A binder that lies across a β-sheet faces a mixed chemical problem: nonpolar side chains sit next to polar and charged ones, and covering any of them displaces water. The target here, the 10 kDa chaperonin from Thermomonosporaceae, presented such a site, built almost entirely of strands.

The target sequence was: MAIEEIGLKQGTQTYIDKEMKIGLVGARKGNNDRPPEVALYVKDDRERDLILRPGDTFLVGNQTWRLERVDEAGVDKLGAVFARIE

The starting minibinder, 73 residues long, was: QTETVYVDPNENNPNEFNIFVGGVRLDVEKQSDGSYRVTARIENGFADFDELTVTIVKKDGSTITVKIRRLPN

Computed backbone of the complex, before any changes:
Amino acid sequence: MAIEEIGLKQGTQTYIDKEMKIGLVGARKGNNDRPPEVALYVKDDRERDLILRPGDTFLVGNQTWRLERVDEAGVDKLGAVFARIE
Amino acid sequence: QTETVYVDPNENNPNEFNIFVGGVRLDVEKQSDGSYRVTARIENGFADFDELTVTIVKKDGSTITVKIRRLPN
């Protein structure tokens, strides 16, 4: 059950609110040997880069978010979809 | 390899901001002498270049140009 979803293209960022943001630093589709992964920048009262796979959860402030999937986001570009679950 | 990137219009701090390009994050900080320190965060292994020249266009139209060279492993 998801409260909301956000999609980001690699190289883009969005604000969760006025003071909190996430940025999609990089993404990989994966292959037979490796799962899809993203490098996500998260800023709330702290800053950090996270390595996430689909199904992984992370906090932005008091909100719980989850990486849902890595998608094609145009020619030669990847994107990622995130869902707020709390 | 050369990229031009724009500071996000909603970025409120002209002296400290982030740029996402080529699979890396650049942290930009203006120094007291007016110069800029640019730190590339490349440890995540997502960089898609060996060497990248980035022109960062600030909100006032001025630019910062940096060259990033990725070291092997």

All structures and binding outcomes below were predicted by computer, and none was measured in an experiment. Each variant was compared with the parent sequence, meaning the best design up to that point.

Round 1 tested F20T/R25H. Binder F20 lay against target G11, Q13, G23, V25 and Y41, while binder R25 rested on target Y41 and formed a salt bridge with D49. The variant was predicted to bind far more weakly, and no reliable complex emerged. Losing both a broad ring and a dependable positive charge was a plausible cause, though their shares could not be separated.

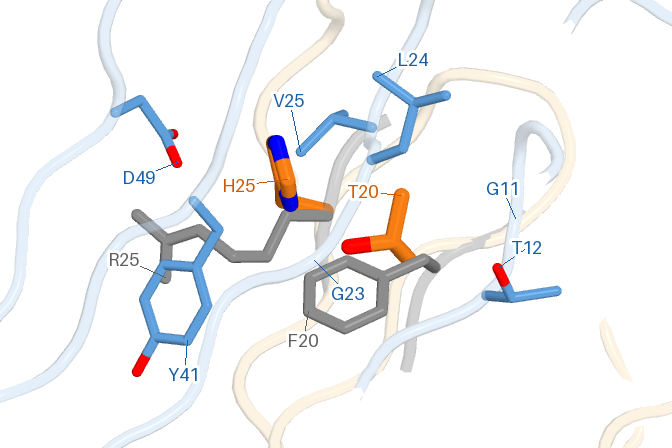
F20T/R25H is overlaid on the parent pose near target G11, G23, V25, Y41 and D49, with old side chains gray, new ones orange and target residues blue. These views use one predicted model apiece and draw its polar contacts as dashes; the text counts only contacts that most of the models share.

In round 2, R25F/N44F replaced the same arginine along with binder N44, which touched target A39. Predicted binding weakened greatly, leaving the binder's placement uncertain. Phenylalanine could not keep the salt bridge, and the added rings may have crowded the sheet.

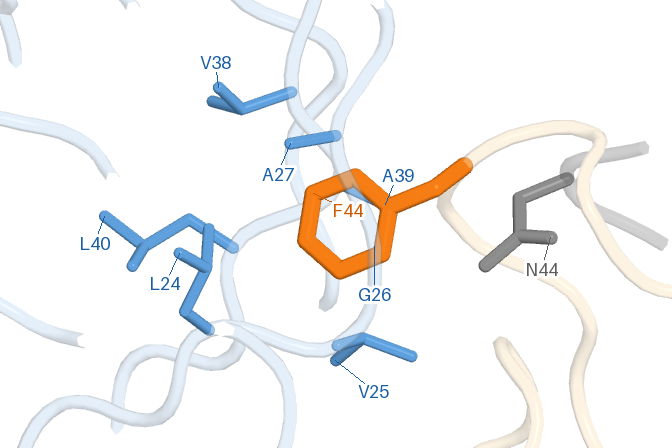
N44F is overlaid on the parent pose near target V25, G26, V38 and A39.

Round 3 made the single substitution E43I, at a binder loop glutamate that sat close to the like charge of target D49. This was predicted to strengthen binding, and the variant became the parent sequence. The isoleucine settled against target V25, A39 and D49, and binder G23 gained a backbone-to-backbone hydrogen bond with target V25. The benefit probably came from exchanging charge repulsion for compact nonpolar contact.

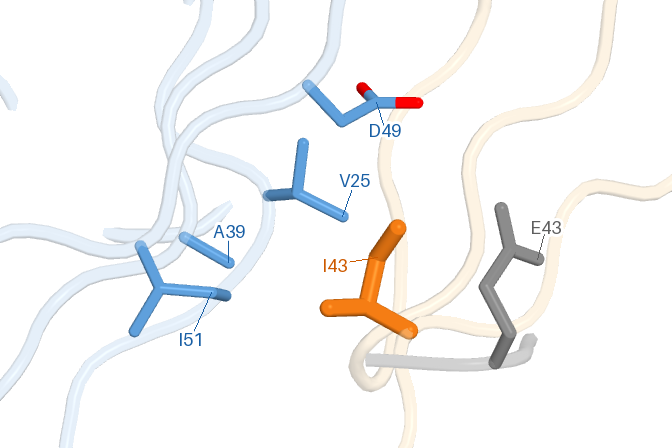
E43I is shown with target V25, A39, D49 and I51.

Round 4 tried E11I/R25V. Binder E11 had a hydrogen bond to target Y15 and a salt bridge to K21, and binder R25 still met target Y41 and D49. Predicted binding was about unchanged, so the parent sequence stayed. The new isoleucine only grazed target Y15, the new valine touched target V25, and binder D8 left target Q13. However, binder R41 took up a salt bridge with target D49, and binder N18 gained a backbone hydrogen bond to target Q13, which may have offset the losses.

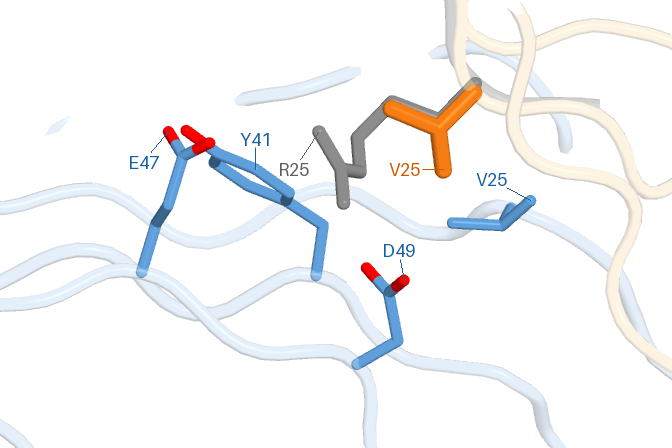
R25V is shown with target V25, Y41, E47 and D49.

G23M/F46V followed in round 5. Binder G23 made the backbone bond to target V25, and binder F46 spread across target G26, A27, R28, E37, V38, A39 and I51. The pair was predicted to weaken binding severely, with no convincing bound arrangement. Valine was probably too small for that patch, and methionine may have strained a loop shaped around glycine.

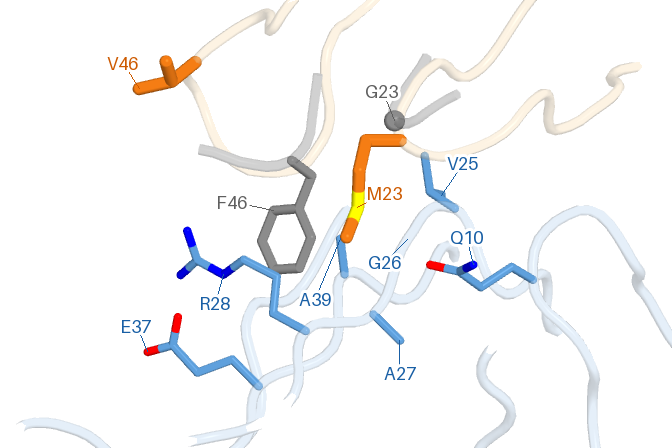
G23M/F46V is overlaid on the parent pose near target V25, G26, A27, R28, E37 and A39.

In round 6, N12K/R41F changed two binder residues that had no lasting contact with the target. The variant was predicted to bind more tightly, and both substitutions were carried forward. The lysine lay along target Y15 and hydrogen-bonded to the backbone of target K18, whereas the phenylalanine only brushed target D49. Lysine's long chain and terminal amine suit that combination of ring and backbone, but neither substitution was tested alone.

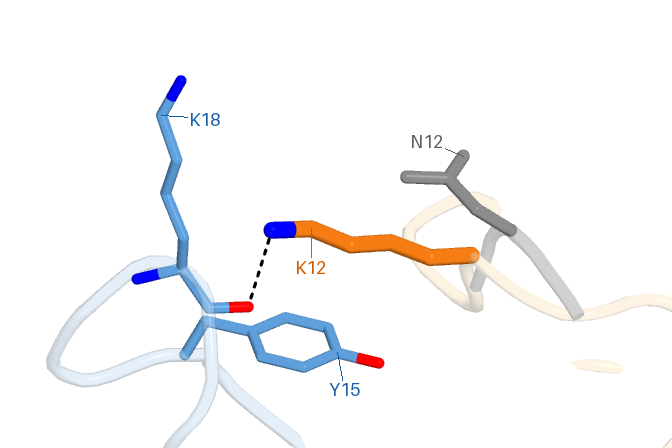
N12K is shown with target Y15 and K18.

Round 7 examined I43Y, where the isoleucine now touched target A39 and D49. Much weaker binding was predicted. The tyrosine contacted target V25 and D49 and hydrogen-bonded to the latter, but no longer met A39. A compact aliphatic group apparently fitted better, and a new hydrogen bond need not repay the cost of stripping water from a carboxylate.

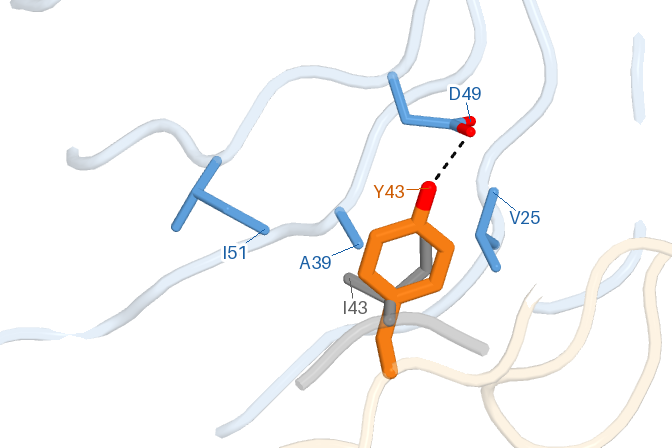
I43Y is shown with target V25, A39, D49 and I51.

Round 8 introduced N10D, at a binder asparagine that hydrogen-bonded to both the backbone and the side chain of target Q13. The substitution was predicted to weaken binding sharply. Aspartate kept no stable contact, binder D8 and E11 lost their hold on target Q13, and the salt bridge from E11 to target K21 disappeared. Aspartate lacks the amide's hydrogen-bond donor, and another negative charge between D8 and E11 may have disturbed the loop.

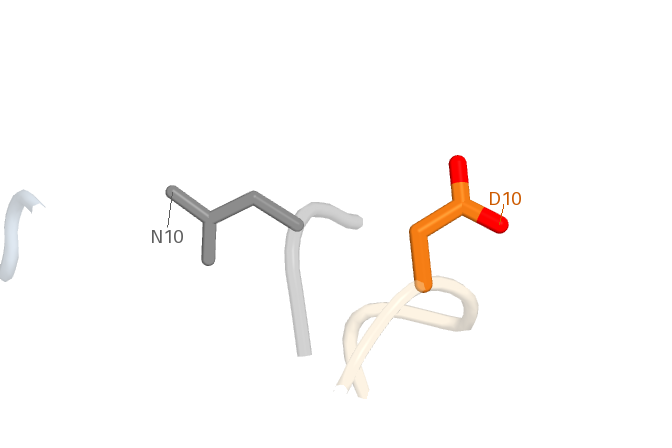
N10D is shown with the parent binder overlaid on the new pose and no target residue near enough to draw.

In round 9, N10D/K59P combined that change at the partner of target Q13 with one at binder K59, which had no regular target contact. This variant was predicted to bind more weakly than the parent sequence. Neither new residue engaged the target, binder D8 and E11 again lost target Q13, and binder K12 lost its bond to target K18. The salt bridge to target K21 survived, perhaps making the drop smaller than in round 8, though the contacts did not reveal proline's role.

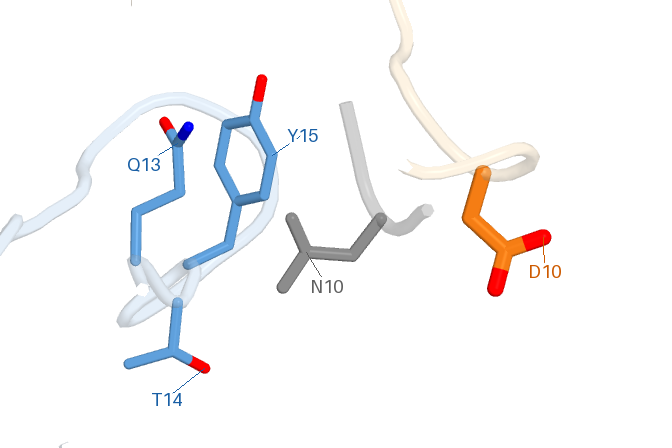
N10D is shown with target Q13, T14 and Y15.

Round 10 tested N18E/F46I. Binder N18 hydrogen-bonded to target K21 and leaned on Y41, while binder F46 covered the patch around target A27 and V38. Predicted binding was far weaker, and the complex could not be modelled with confidence. Isoleucine is nonpolar but may not replace a flat ring, although the new glutamate could also have been responsible.

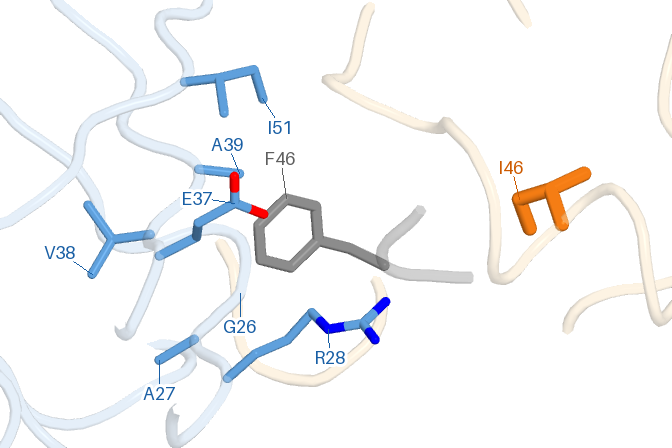
F46I is overlaid on the parent pose near target G26, A27, R28, E37, V38, A39 and I51.

F20Q, in round 11, changed only the binder ring that covered target G11, Q13, G23, V25 and Y41. It was predicted to weaken binding greatly. Glutamine hydrogen-bonded to target Q13 and touched V25, and binder N18 gained a bond to target Y41, but position 20 no longer reached the two glycines or the tyrosine. Glycines leave low spots on a sheet, which an aromatic ring probably filled better than a flexible amide.

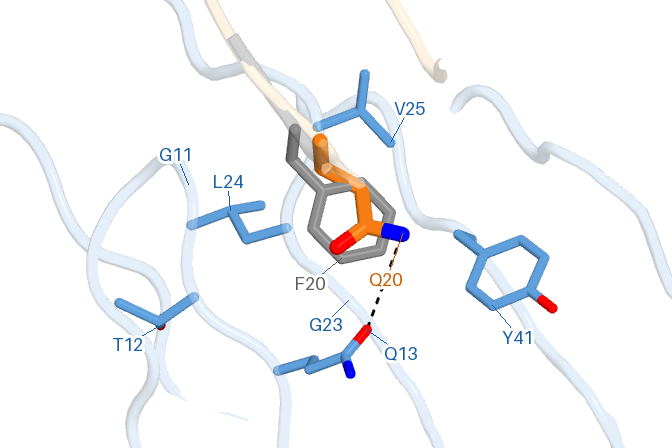
F20Q is shown with target G11, Q13, G23, V25 and Y41.

Round 12 made R25K/G45S, altering the arginine beside target Y41 and D49 and the binder glycine with a backbone hydrogen bond to target R28. The variant was predicted to bind much more weakly and had no dependable pose. Since lysine kept the charge and round 4 had tolerated valine there, suspicion fell on serine distorting the loop, though this was not isolated.

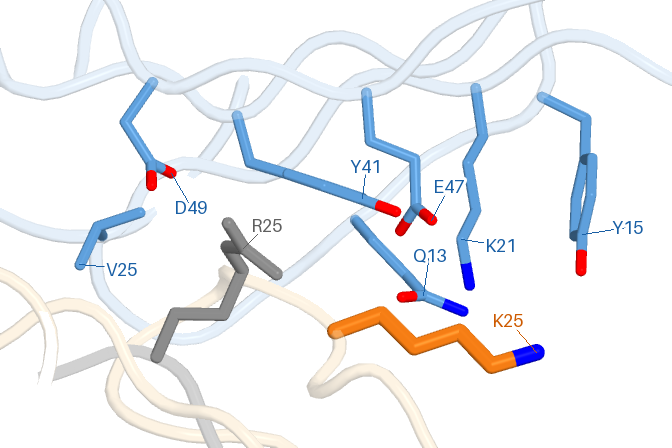
R25K is overlaid on the parent pose near target V25, Y41, E47 and D49.

In round 13, V7Q/K59L changed two binder loop residues without persistent target contacts. Tighter binding was predicted, and this became the parent sequence. Neither new side chain engaged the target, but binder D8 went from touching target Q13 to hydrogen-bonding with it, and binder K12 gained a backbone bond to target Y15 and contact with K18. A shift in the loop may have helped, but the contacts did not show which substitution mattered.

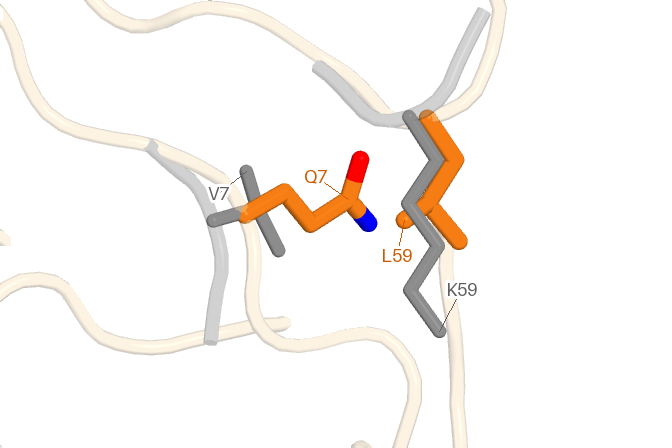
V7Q/K59L is shown with no target residue near enough to draw.

Round 14 tried R25M/I43W. The arginine still met target Y41 and D49, and the isoleucine lay against target A39, D49 and I51. The substitutions were predicted to weaken binding drastically, and no clear docking resulted. Methionine gave up the salt bridge, and tryptophan, like tyrosine before it, may have been too bulky.

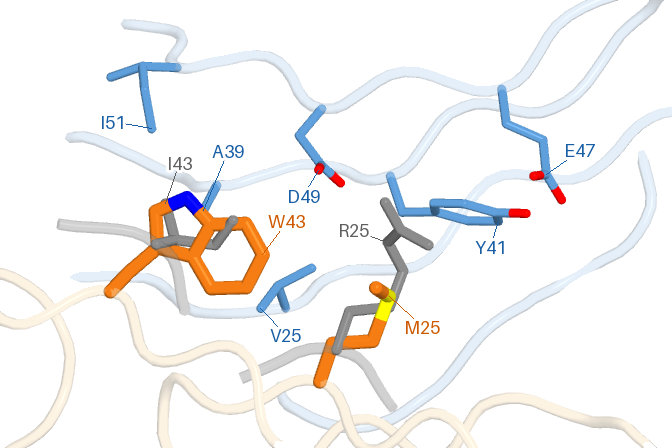
R25M/I43W is shown with target V25, A39, Y41, D49 and I51.

K12W/G23I, in round 15, replaced the lysine against target Y15 and K18 and the glycine bonded to the backbone of target V25. Far weaker binding was predicted, without a trustworthy pose. As in round 5, a large side chain may have disrupted the glycine's loop, but the lysine's loss could also have contributed.

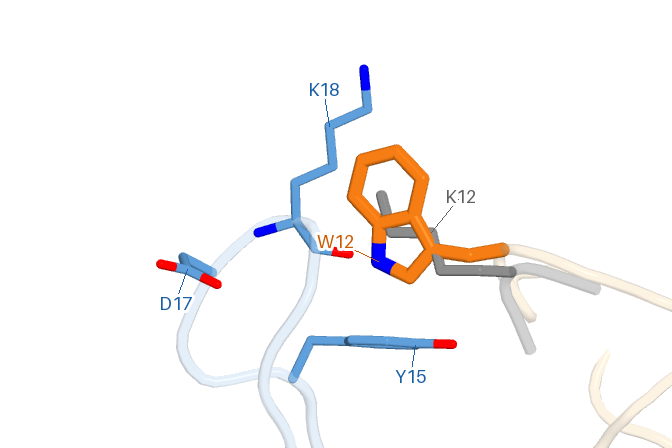
K12W is shown with target Y15, D17 and K18.

Round 16 tested E11D/K12R. Binder E11 hydrogen-bonded to target Q13 and Y15 and paired with K21, while binder K12 met target Y15 and K18. The variant was predicted to bind more weakly. Aspartate retained the glutamate's partners, but arginine found no stable contact. Binder D8 also traded its hydrogen bond to target Q13 for simple contact, and binder I43 lost target I51. Both charges were conserved, so side-chain length and shape apparently mattered too.

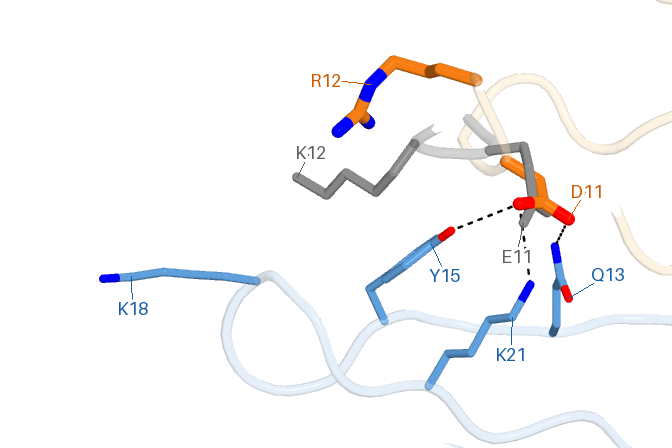
E11D/K12R is shown with target Q13, Y15, K18 and K21.

In round 17, D8N/F46E altered the aspartate bonded to target Q13 and the ring over target A27, V38 and their neighbours. This was predicted to weaken binding heavily, and the binder could not be placed reliably. A carboxylate on a largely nonpolar patch beside target E37 was the likelier cause, though D8N was not tested separately.

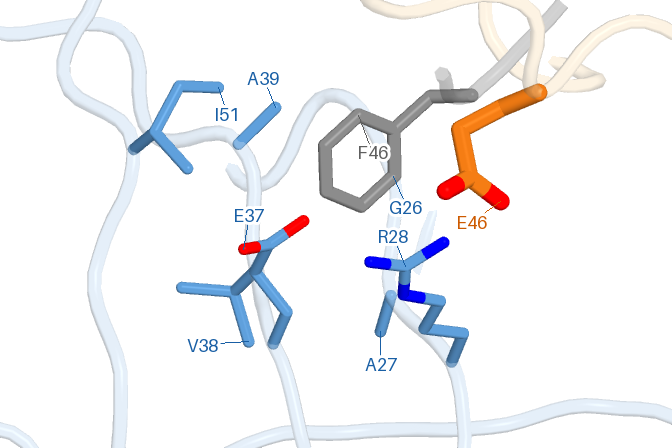
F46E is shown with target G26, A27, R28, E37, V38, A39 and I51.

The best design overall came from round 13. It carried V7Q/N12K/R41F/E43I/K59L, had a confidently modelled interface, and was predicted to bind far more tightly than the start.

Its sequence was: QTETVYQDPNEKNPNEFNIFVGGVRLDVEKQSDGSYRVTAFIINGFADFDELTVTIVKLDGSTITVKIRRLPN

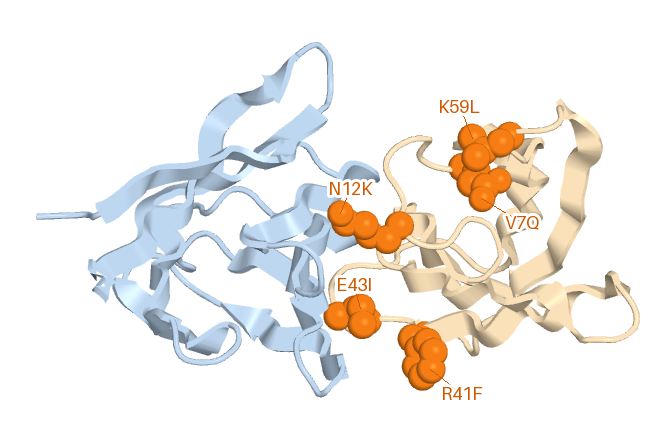
The whole final complex is shown with the target pale blue, the binder pale orange and the side chains that differ from the start as orange spheres.

The predictions favored two aromatic anchors on the binder: F20 over target G11, G23, V25 and Y41, and F46 over the patch around target A27 and V38. Only F20 was tested alone, but every variant lacking F46 fared far worse. Binder position 43 preferred compact, nonpolar isoleucine to an acid or a large ring near target D49. Binder R25 paired with that aspartate, although it appeared replaceable when another arginine took over.

At the polar edge, the predictions favored binder D8, N10, E11, K12 and N18 facing target Q13, Y15, K18 and K21. They also supported keeping binder G23 and G45 for their backbone hydrogen bonds, on the evidence of paired substitutions only. They argued against smaller or polar anchors, bulky rings at position 43, aspartate at position 10, and assuming that a side chain of equal charge would keep the same contacts.